Student: The target is an acyl carrier protein from Bacteroidales: MTKEEIIEKVNPLLAEEFEVEESDITPDAVIKDALELDSLSLVDLVAVIEHTFKVKIPAADLPTVKTFEDLYNYIESHQA

The starting antibody Fv is: VH: QITLKESGPTLVKPTQTLTLTCTVSGFSKTFNTDHWIRQPPGKALEWLGVIWYEDDISYNAAFMSRLTITKDNSKNQVVLTMNNMDPVDTATYYCARGAGGRYLFAYWGQGTLVTVSS VL: DIQMTQSPSSLSASVGDRVTITCKASQDIDGELAWYQQKPGKAPKLLIYDYTNRVTGVPDRFSGSGYGTDFTFTISSLQPEDIATYFCQQEYSLPLTFGQGTKLEIK

Co-folded model of the target and the binder:
């Protein structure tokens, strides 16, 4: 998938499931803050990314994925 | 606060089909991803399968020939059907909602004991 | 499938004791391991995820450590309400698998 295709799939999914506006999901926004996640809910997000995109985000890499831009880039660069 | 409750028969005979219903109520900031897990008396928990937020299903291969998981969103229900029950299938059956990216179970029903016996 | 082997299977300790339970995975699971408490007649309760992270509201006396295949769950000072069976669970891949449990009793 291209980065644009990833964004088009991810943003509506996160907006619906976490009950936020898609307009709150901007590339430079911090994921935890925008979705109002605690640490357990962030781990929940990672499972959905793995299921949806077949991209595993190991715990060691998770600190590098802070913003939505980081998430999109991670998915794009780690897809099979 | 999310609540899950299992309902269905507590006694089935060998070869019969078990149908259990998990009723989900309340709200949580988490994906609607629901699992079935069982615990035979005195033994480890066994994961049976999951229905994902988009209605895709993953089954444990050891049980998949006998299992069906379905969802009725209009009733907030997830249904487990297990064919050809055997006494070794006697267990407490739980539904659980995942609340973690690595398959964590933060929300459990209280469980229902199903006995399979003549 | 990833097999989870837990030891000991049962444990008796006094109030105030440090309690240690171990869990071994049959392959590397990248620290993706959870610990649950299950009291008699009740569903399991998640205590620790990603081998070290306490769920909000879980007392500080509960902790986890390890990495790779060898994981340790510790109760630093056992309390009477900690009587339960404790299970590990690998969070790494389907099918999800659990340790056989450690039954903890107060002597």
């Amino acid at each position: 998938m291209t980065k644009e295709e990833i964004i088009e799939k991810v943003n509506p999914l996160l907006a619906e499931e976490f009950e936020v506006e898609e307009s709150d999901i901007t590339p430079d926004a911090v994921i935890k803050d925008a979705l109002e996640l605690d640490s357990l809910s962030l781990v929940d997000l990672v499972a959905v990314i793995e299921h949806t995109f077949k991209v595993k985000i190991p715990a060691a890499d998770l600190p590098t994925v802070k913003t939505f831009e980081d998430l999109y880039n991670y998915i794009e660069s780690h897809q099979a | 606060q999310i609540t899950l409750k299992e309902s269905g028969p507590t006694l089935v005979k060998p070869t019969q089909t078990l149908t259990l219903t998990c009723t989900v109520s309340g709200f949580s900031k988490t994906f609607n991803t629901d699992h079935w897990i069982r615990q035979p008396p005195g033994k480890a928990l066994e994961w049976l399968g999951v229905i994902w937020y988009e209605d895709d299903i993953s089954y444990n291969a050891a049980f998949m020939s006998r299992l069906t998981i379905t969802k009725d969103n209009s009733k907030n229900q997830v249904v487990l059907t297990m064919n050809n029950m055997d006494p070794v299938d006697t267990a407490t059956y739980y539904c659980a909602r995942g609340a973690g990216g690595r398959y964590l179970f933060a929300y459990w029903g209280q469980g229902t004991l199903v006995t399979v016996s003549s | 499938d990833i097999q989870m082997t837990q030891s000991p299977s049962s444990l008796s300790a006094s109030v105030g004791d440090r309690v240690t339970i171990t869990c071994k995975a049959s392959q590397d699971i990248d620290g993706e391991l959870a610990w649950y408490q299950q009291k008699p007649g009740k569903a399991p309760k998640l205590l620790i995820y990603d081998y070290t992270n306490r769920v909000t509201g879980v007392p500080d006396r509960f902790s986890g450590s390890g990495y790779g295949t060898d994981f340790t769950f510790t109760i630093s000072s056992l309390q009477p309400e900690d009587i339960a069976t404790y299970f590990c669970q690998q969070e790494y891949s389907l099918p999800l698998t659990f340790g056989q449990g450690t039954k903890l009793e107060i002597k």

All structures and outcomes here are computed predictions, not measurements.

Numbering sequentially along each chain, the first variant has heavy-chain G101L and light-chain N53Y. The glycine grazes target V43, D44 and A47, while the asparagine has no steady contact. What happens?

Tutor: It ranks lower than the start, which remains the baseline. The model cannot place it reliably. Leucine may crowd the target helix, but either mutation could be responsible.

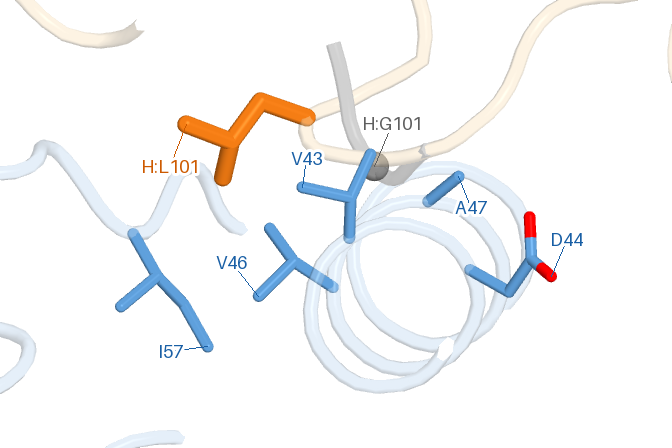
Heavy-chain G101L near target V43, D44 and A47, with the old residue gray, the new orange and the target blue. Only one of the repeated predictions is pictured each time, with dashes for its possible hydrogen bonds; a bond that most other predictions lack is treated as absent in the text.

Student: And heavy-chain Y53V with A99N? The tyrosine touches target L13 and V48 and hydrogen-bonds to T52; the alanine brushes target L40 and D44.

Tutor: This pair is predicted to bind worse, and its placement is uncertain. Valine lacks tyrosine's reach and hydroxyl, which may contribute.

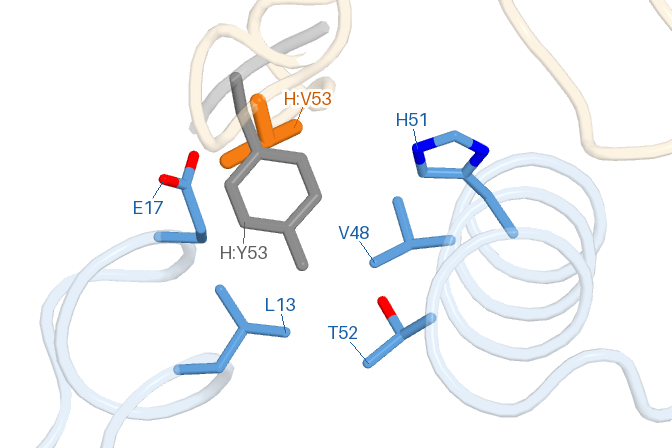
Heavy-chain Y53V beside target L13, V48 and T52.

Student: What about heavy-chain K29R and W52D? The lysine forms a salt bridge with target E36, and the tryptophan rests against target H51.

Tutor: The variant ranks far higher and becomes the baseline. The antibody shifts: arginine lies against target E17, F18 and D44, hydrogen-bonding to the E17 backbone and forming a salt bridge with D44. The new aspartate has no steady contact. Heavy-chain T30 switches its hydrogen bonding from target D44 to E17, and heavy-chain F31 trades target E17 and F18 for A47. Removing the bulky tryptophan may permit this arrangement, though neither mutation is tested alone.

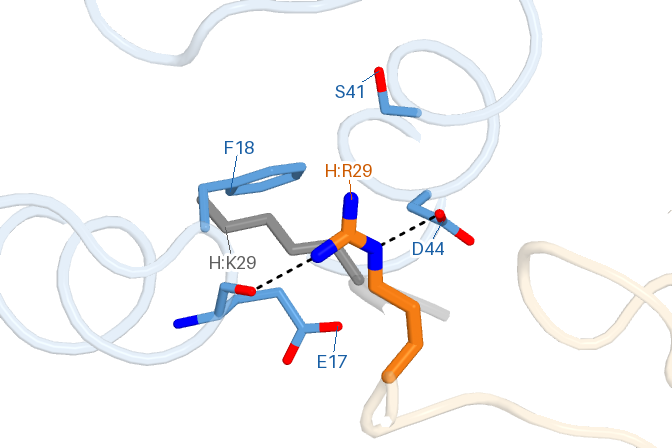
Heavy-chain K29R near target E17, F18 and D44, with the old binder laid onto the new pose.

Student: Next come heavy-chain R102Y and light-chain Y49L. The arginine only skims target V43, while the tyrosine sits against target S39 and V43.

Tutor: They come out far behind, with no dependable binding geometry. Losing the light-chain ring may matter, but the two effects cannot be separated.

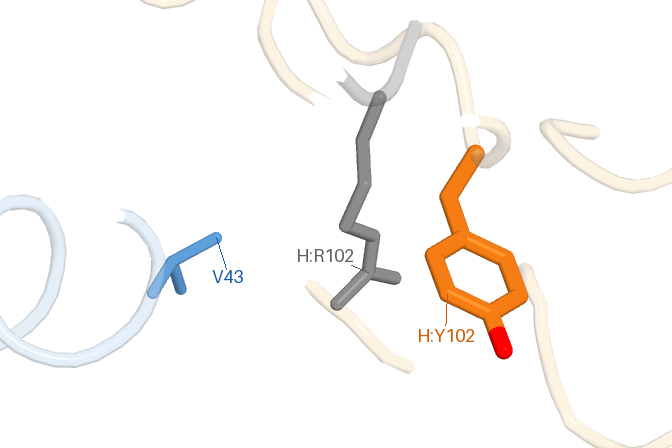
Heavy-chain R102Y near target V43, with the variant laid onto the earlier pose.

Student: How do heavy-chain R29K and F31Y fare? The arginine engages target E17, F18 and D44, and the phenylalanine covers target A47, V48 and H51.

Tutor: They are predicted to bind better, and both are kept. Lysine touches the same residues without arginine's salt bridge or hydrogen bond, and tyrosine covers the same patch. Heavy-chain F27 gains contact with target E17, and heavy-chain R102 with target V43. Tyrosine may suit this partly polar surface, but the contacts do not clearly explain the gain.

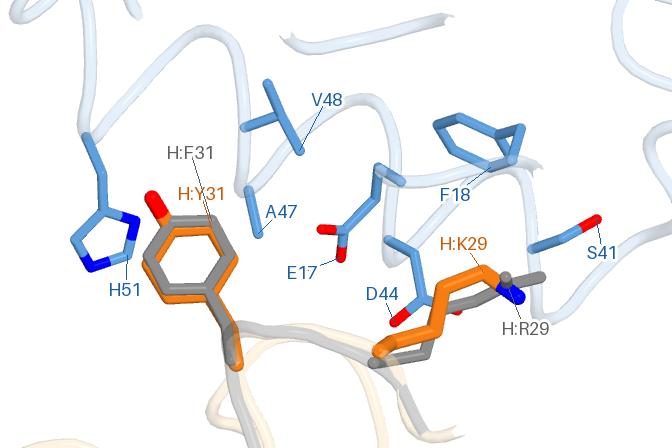
Heavy-chain R29K and F31Y with target E17, F18, D44, A47, V48 and H51.

Student: Suppose heavy-chain Y31F accompanies light-chain V55N. The tyrosine meets target A47, V48 and H51, and the valine meets target L40.

Tutor: That variant is far inferior by the score. Phenylalanine keeps the ring contacts, and asparagine still touches target L40 while adding a hydrogen bond to S39. A polar amide may be a poor neighbor for leucine, and the lost hydroxyl may also count.

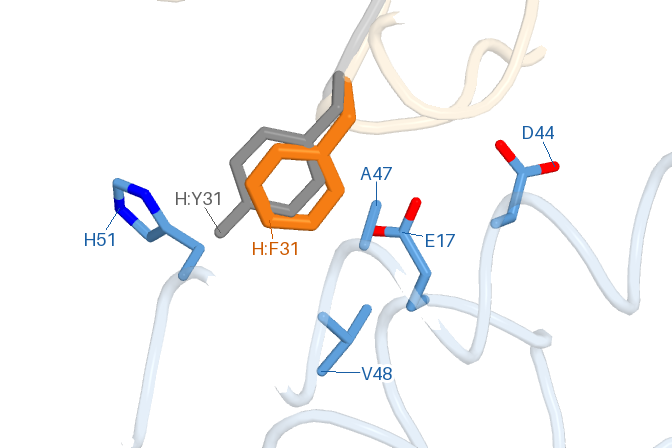
Heavy-chain Y31F against target A47, V48 and H51.

Student: What does heavy-chain L104F do alone? The leucine has no consistent target contact.

Tutor: It comes out ahead and joins the baseline. Phenylalanine reaches target V43, while heavy-chain R102 leaves that residue and light-chain Y49 stops nestling against target S39. The larger ring probably covers the hydrophobic valine better.

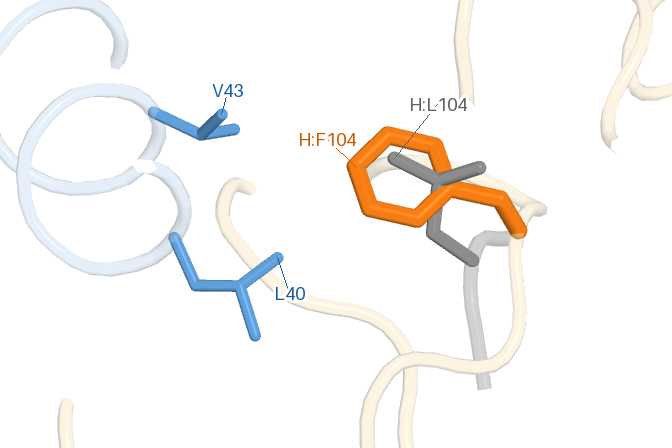
Heavy-chain L104F near target L40 and V43.

Student: And heavy-chain G100N with Y107M? The glycine's backbone hydrogen-bonds to target D44, and the tyrosine grazes target L40.

Tutor: By the model, this variant is far less likely to bind, and it has no reliable placement. There may be no room for a side chain where the loop backbone approaches so closely, although methionine could share the blame.

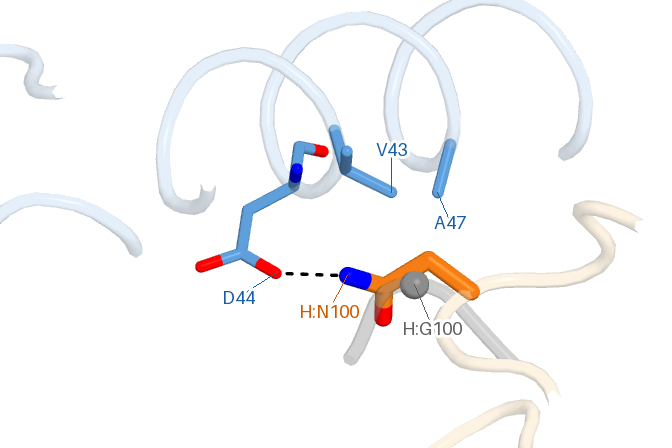
Heavy-chain G100N beside target V43, D44 and A47.

Student: Consider heavy-chain Y31S and light-chain T56R. The tyrosine covers target A47, V48 and H51. The threonine touches target D38 and hydrogen-bonds with S39 through backbone and side chain.

Tutor: The pair ranks far lower, leaving the geometry unresolved. Serine probably uncovers the ring's patch, and arginine may be too long for threonine's close hydrogen bonds, despite the acidic neighbor.

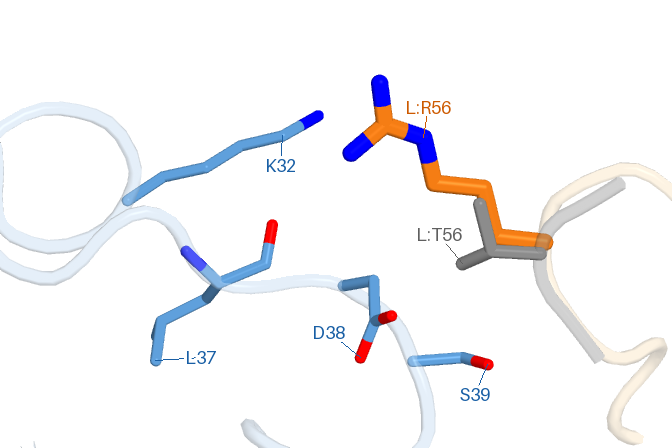
Light-chain T56R near target D38 and S39, with the variant laid onto the earlier pose.

Student: What of heavy-chain F27R and T30N? The phenylalanine lies along target E17 and E19, and the threonine hydrogen-bonds to target E17.

Tutor: They fall behind in the prediction. Arginine forms a salt bridge with target E19 and hydrogen bonds to the E17 and F18 backbones, and asparagine preserves threonine's bonds. However, heavy-chain K29 loses target F18. The new polar contacts may not repay the cost of displacing water.

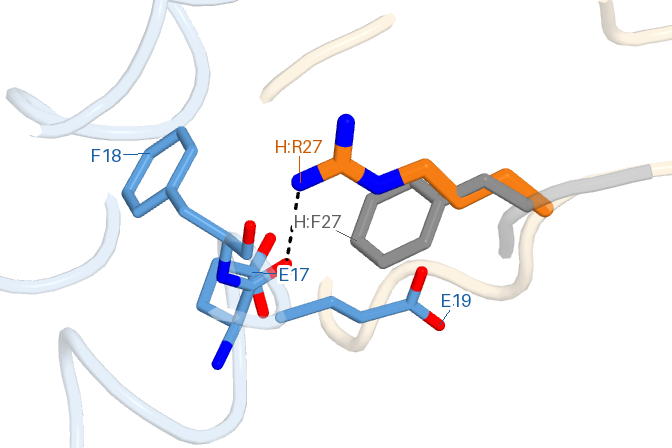
Heavy-chain F27R with target E17, F18 and E19.

Student: And heavy-chain F27H with G100H? That changes the ring against target E17 and E19 and the glycine bonded to target D44.

Tutor: Predicted binding is far worse, with no trustworthy pose. This again fits a lack of space at heavy-chain 100, though that mutation is not isolated.

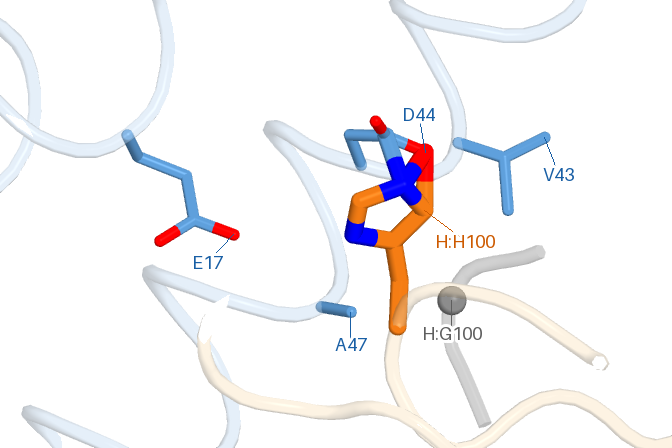
Heavy-chain G100H near target E17, V43, D44 and A47.

Student: How about heavy-chain K29N alone? The lysine runs along target E17, F18 and D44.

Tutor: It ranks lower. Asparagine adds a hydrogen bond to target D44 and still touches E17, but misses F18. A long side chain reaching that aromatic residue seems worth more than the added bond.

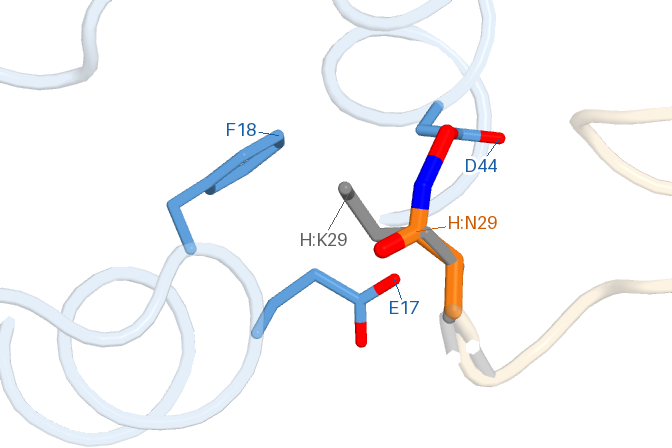
Heavy-chain K29N beside target E17, F18 and D44.

Student: Take heavy-chain F27I and light-chain T56V. The ring contacts target E17 and E19; the threonine touches target D38 and bonds to S39.

Tutor: They come out far behind. Isoleucine merely brushes target E19, and valine touches target S39 without hydrogen bonds. Valine resembles threonine in shape, so the missing hydroxyl is a plausible cause, alongside the lost ring.

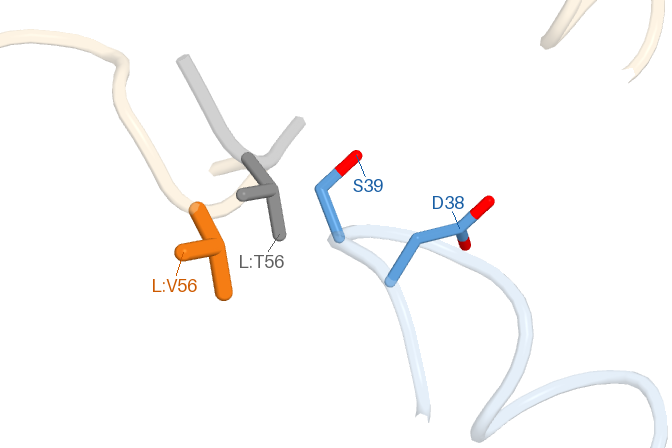
Light-chain T56V beside target D38 and S39.

Student: What about light-chain Y49S? This framework tyrosine rests on target V43 and hydrogen-bonds to the target's S39 backbone.

Tutor: By the score, it is inferior. Serine makes no lasting contact, presumably because it is too short to reach either partner.

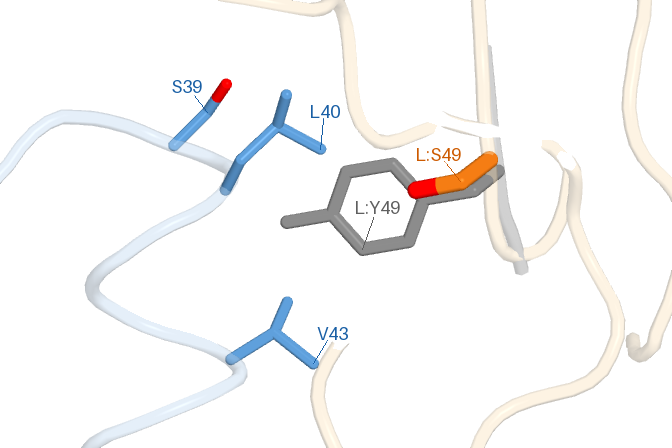
Light-chain Y49S near target S39, L40 and V43.

Student: And heavy-chain F27W with T30N? Again, the phenylalanine touches target E17 and E19, and the threonine bonds to target E17.

Tutor: The model finds this variant less likely to bind. Both positions keep their contacts, and tryptophan adds a hydrogen bond to the target's E17 backbone, so the contacts do not explain the drop. Both variants with heavy-chain T30N rank lower, but neither isolates it.

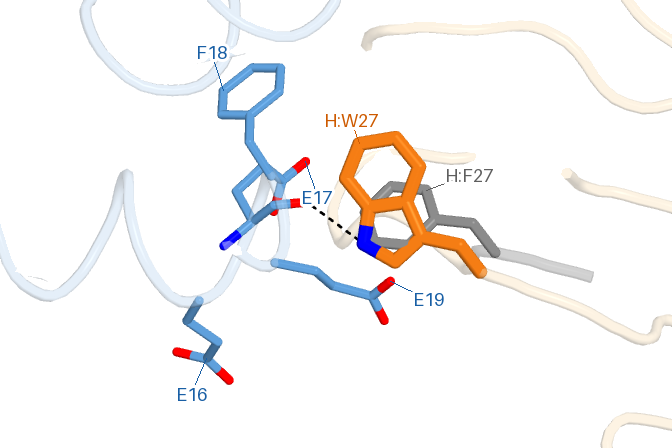
Heavy-chain F27W with target E16, E17, F18 and E19.

Student: What happens with heavy-chain Y31H, at the ring covering target A47, V48 and H51?

Tutor: It is predicted to bind worse. Histidine touches the same residues, but heavy-chain F27 loses target E17. The smaller, more polar ring probably suits the alanine and valine less well.

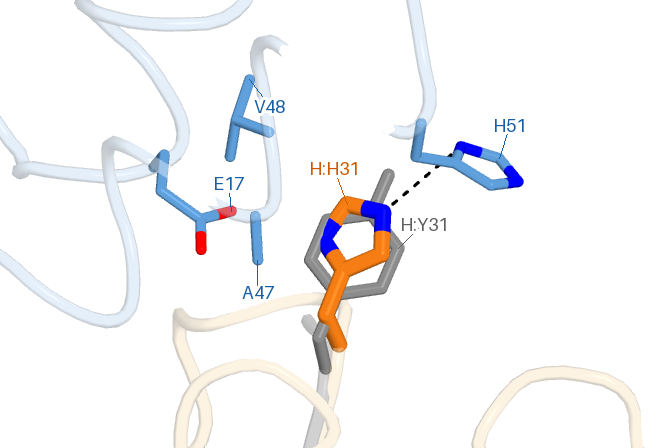
Heavy-chain Y31H near target E17, A47, V48 and H51.

Student: Which design ranks highest overall?

Tutor: The baseline carrying heavy-chain W52D, F31Y and L104F, with lysine back at heavy-chain 29. It ranks far above the start, and its interface is confidently predicted: VH: QITLKESGPTLVKPTQTLTLTCTVSGFSKTYNTDHWIRQPPGKALEWLGVIDYEDDISYNAAFMSRLTITKDNSKNQVVLTMNNMDPVDTATYYCARGAGGRYFFAYWGQGTLVTVSS VL: DIQMTQSPSSLSASVGDRVTITCKASQDIDGELAWYQQKPGKAPKLLIYDYTNRVTGVPDRFSGSGYGTDFTFTISSLQPEDIATYFCQQEYSLPLTFGQGTKLEIK

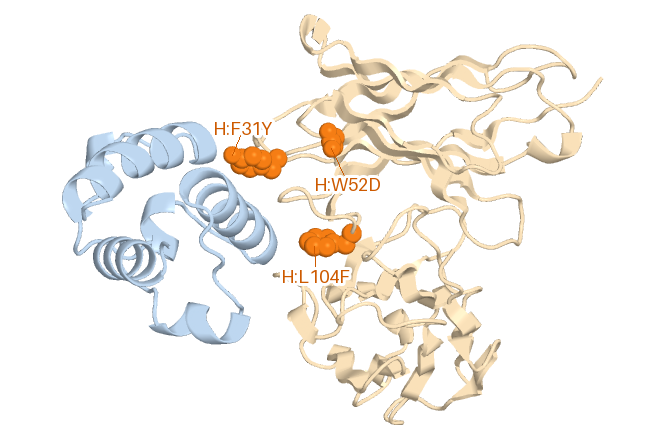
The final complex, with the target pale blue, the binder pale orange and side chains that differ from the start as orange spheres.

Student: So what does this target want from a binder?

Tutor: In the heavy chain, the predictions favor tyrosine at 31 over target A47, V48 and H51, and phenylalanine at 104 on target V43. Along target E17 to E19, they favor the ring of heavy-chain F27, the reach of K29 and the hydrogen bonding of T30. Heavy-chain G100 offers its backbone to target D44, and heavy-chain Y53 bonds to target H51.

In the light chain, they favor tyrosine at 49 spanning target S39 and V43, hydrophobic valine at 55 against target L40, and threonine at 56 bonding to target S39.

They disfavor shortening heavy-chain 29 or 31, or light-chain 49. Paired mutations also suggest avoiding tryptophan at heavy-chain 52 and added bulk at heavy-chain 100 and 101. Although the site is acidic, extra positive charge or hydrogen bonds do not reliably improve predicted binding.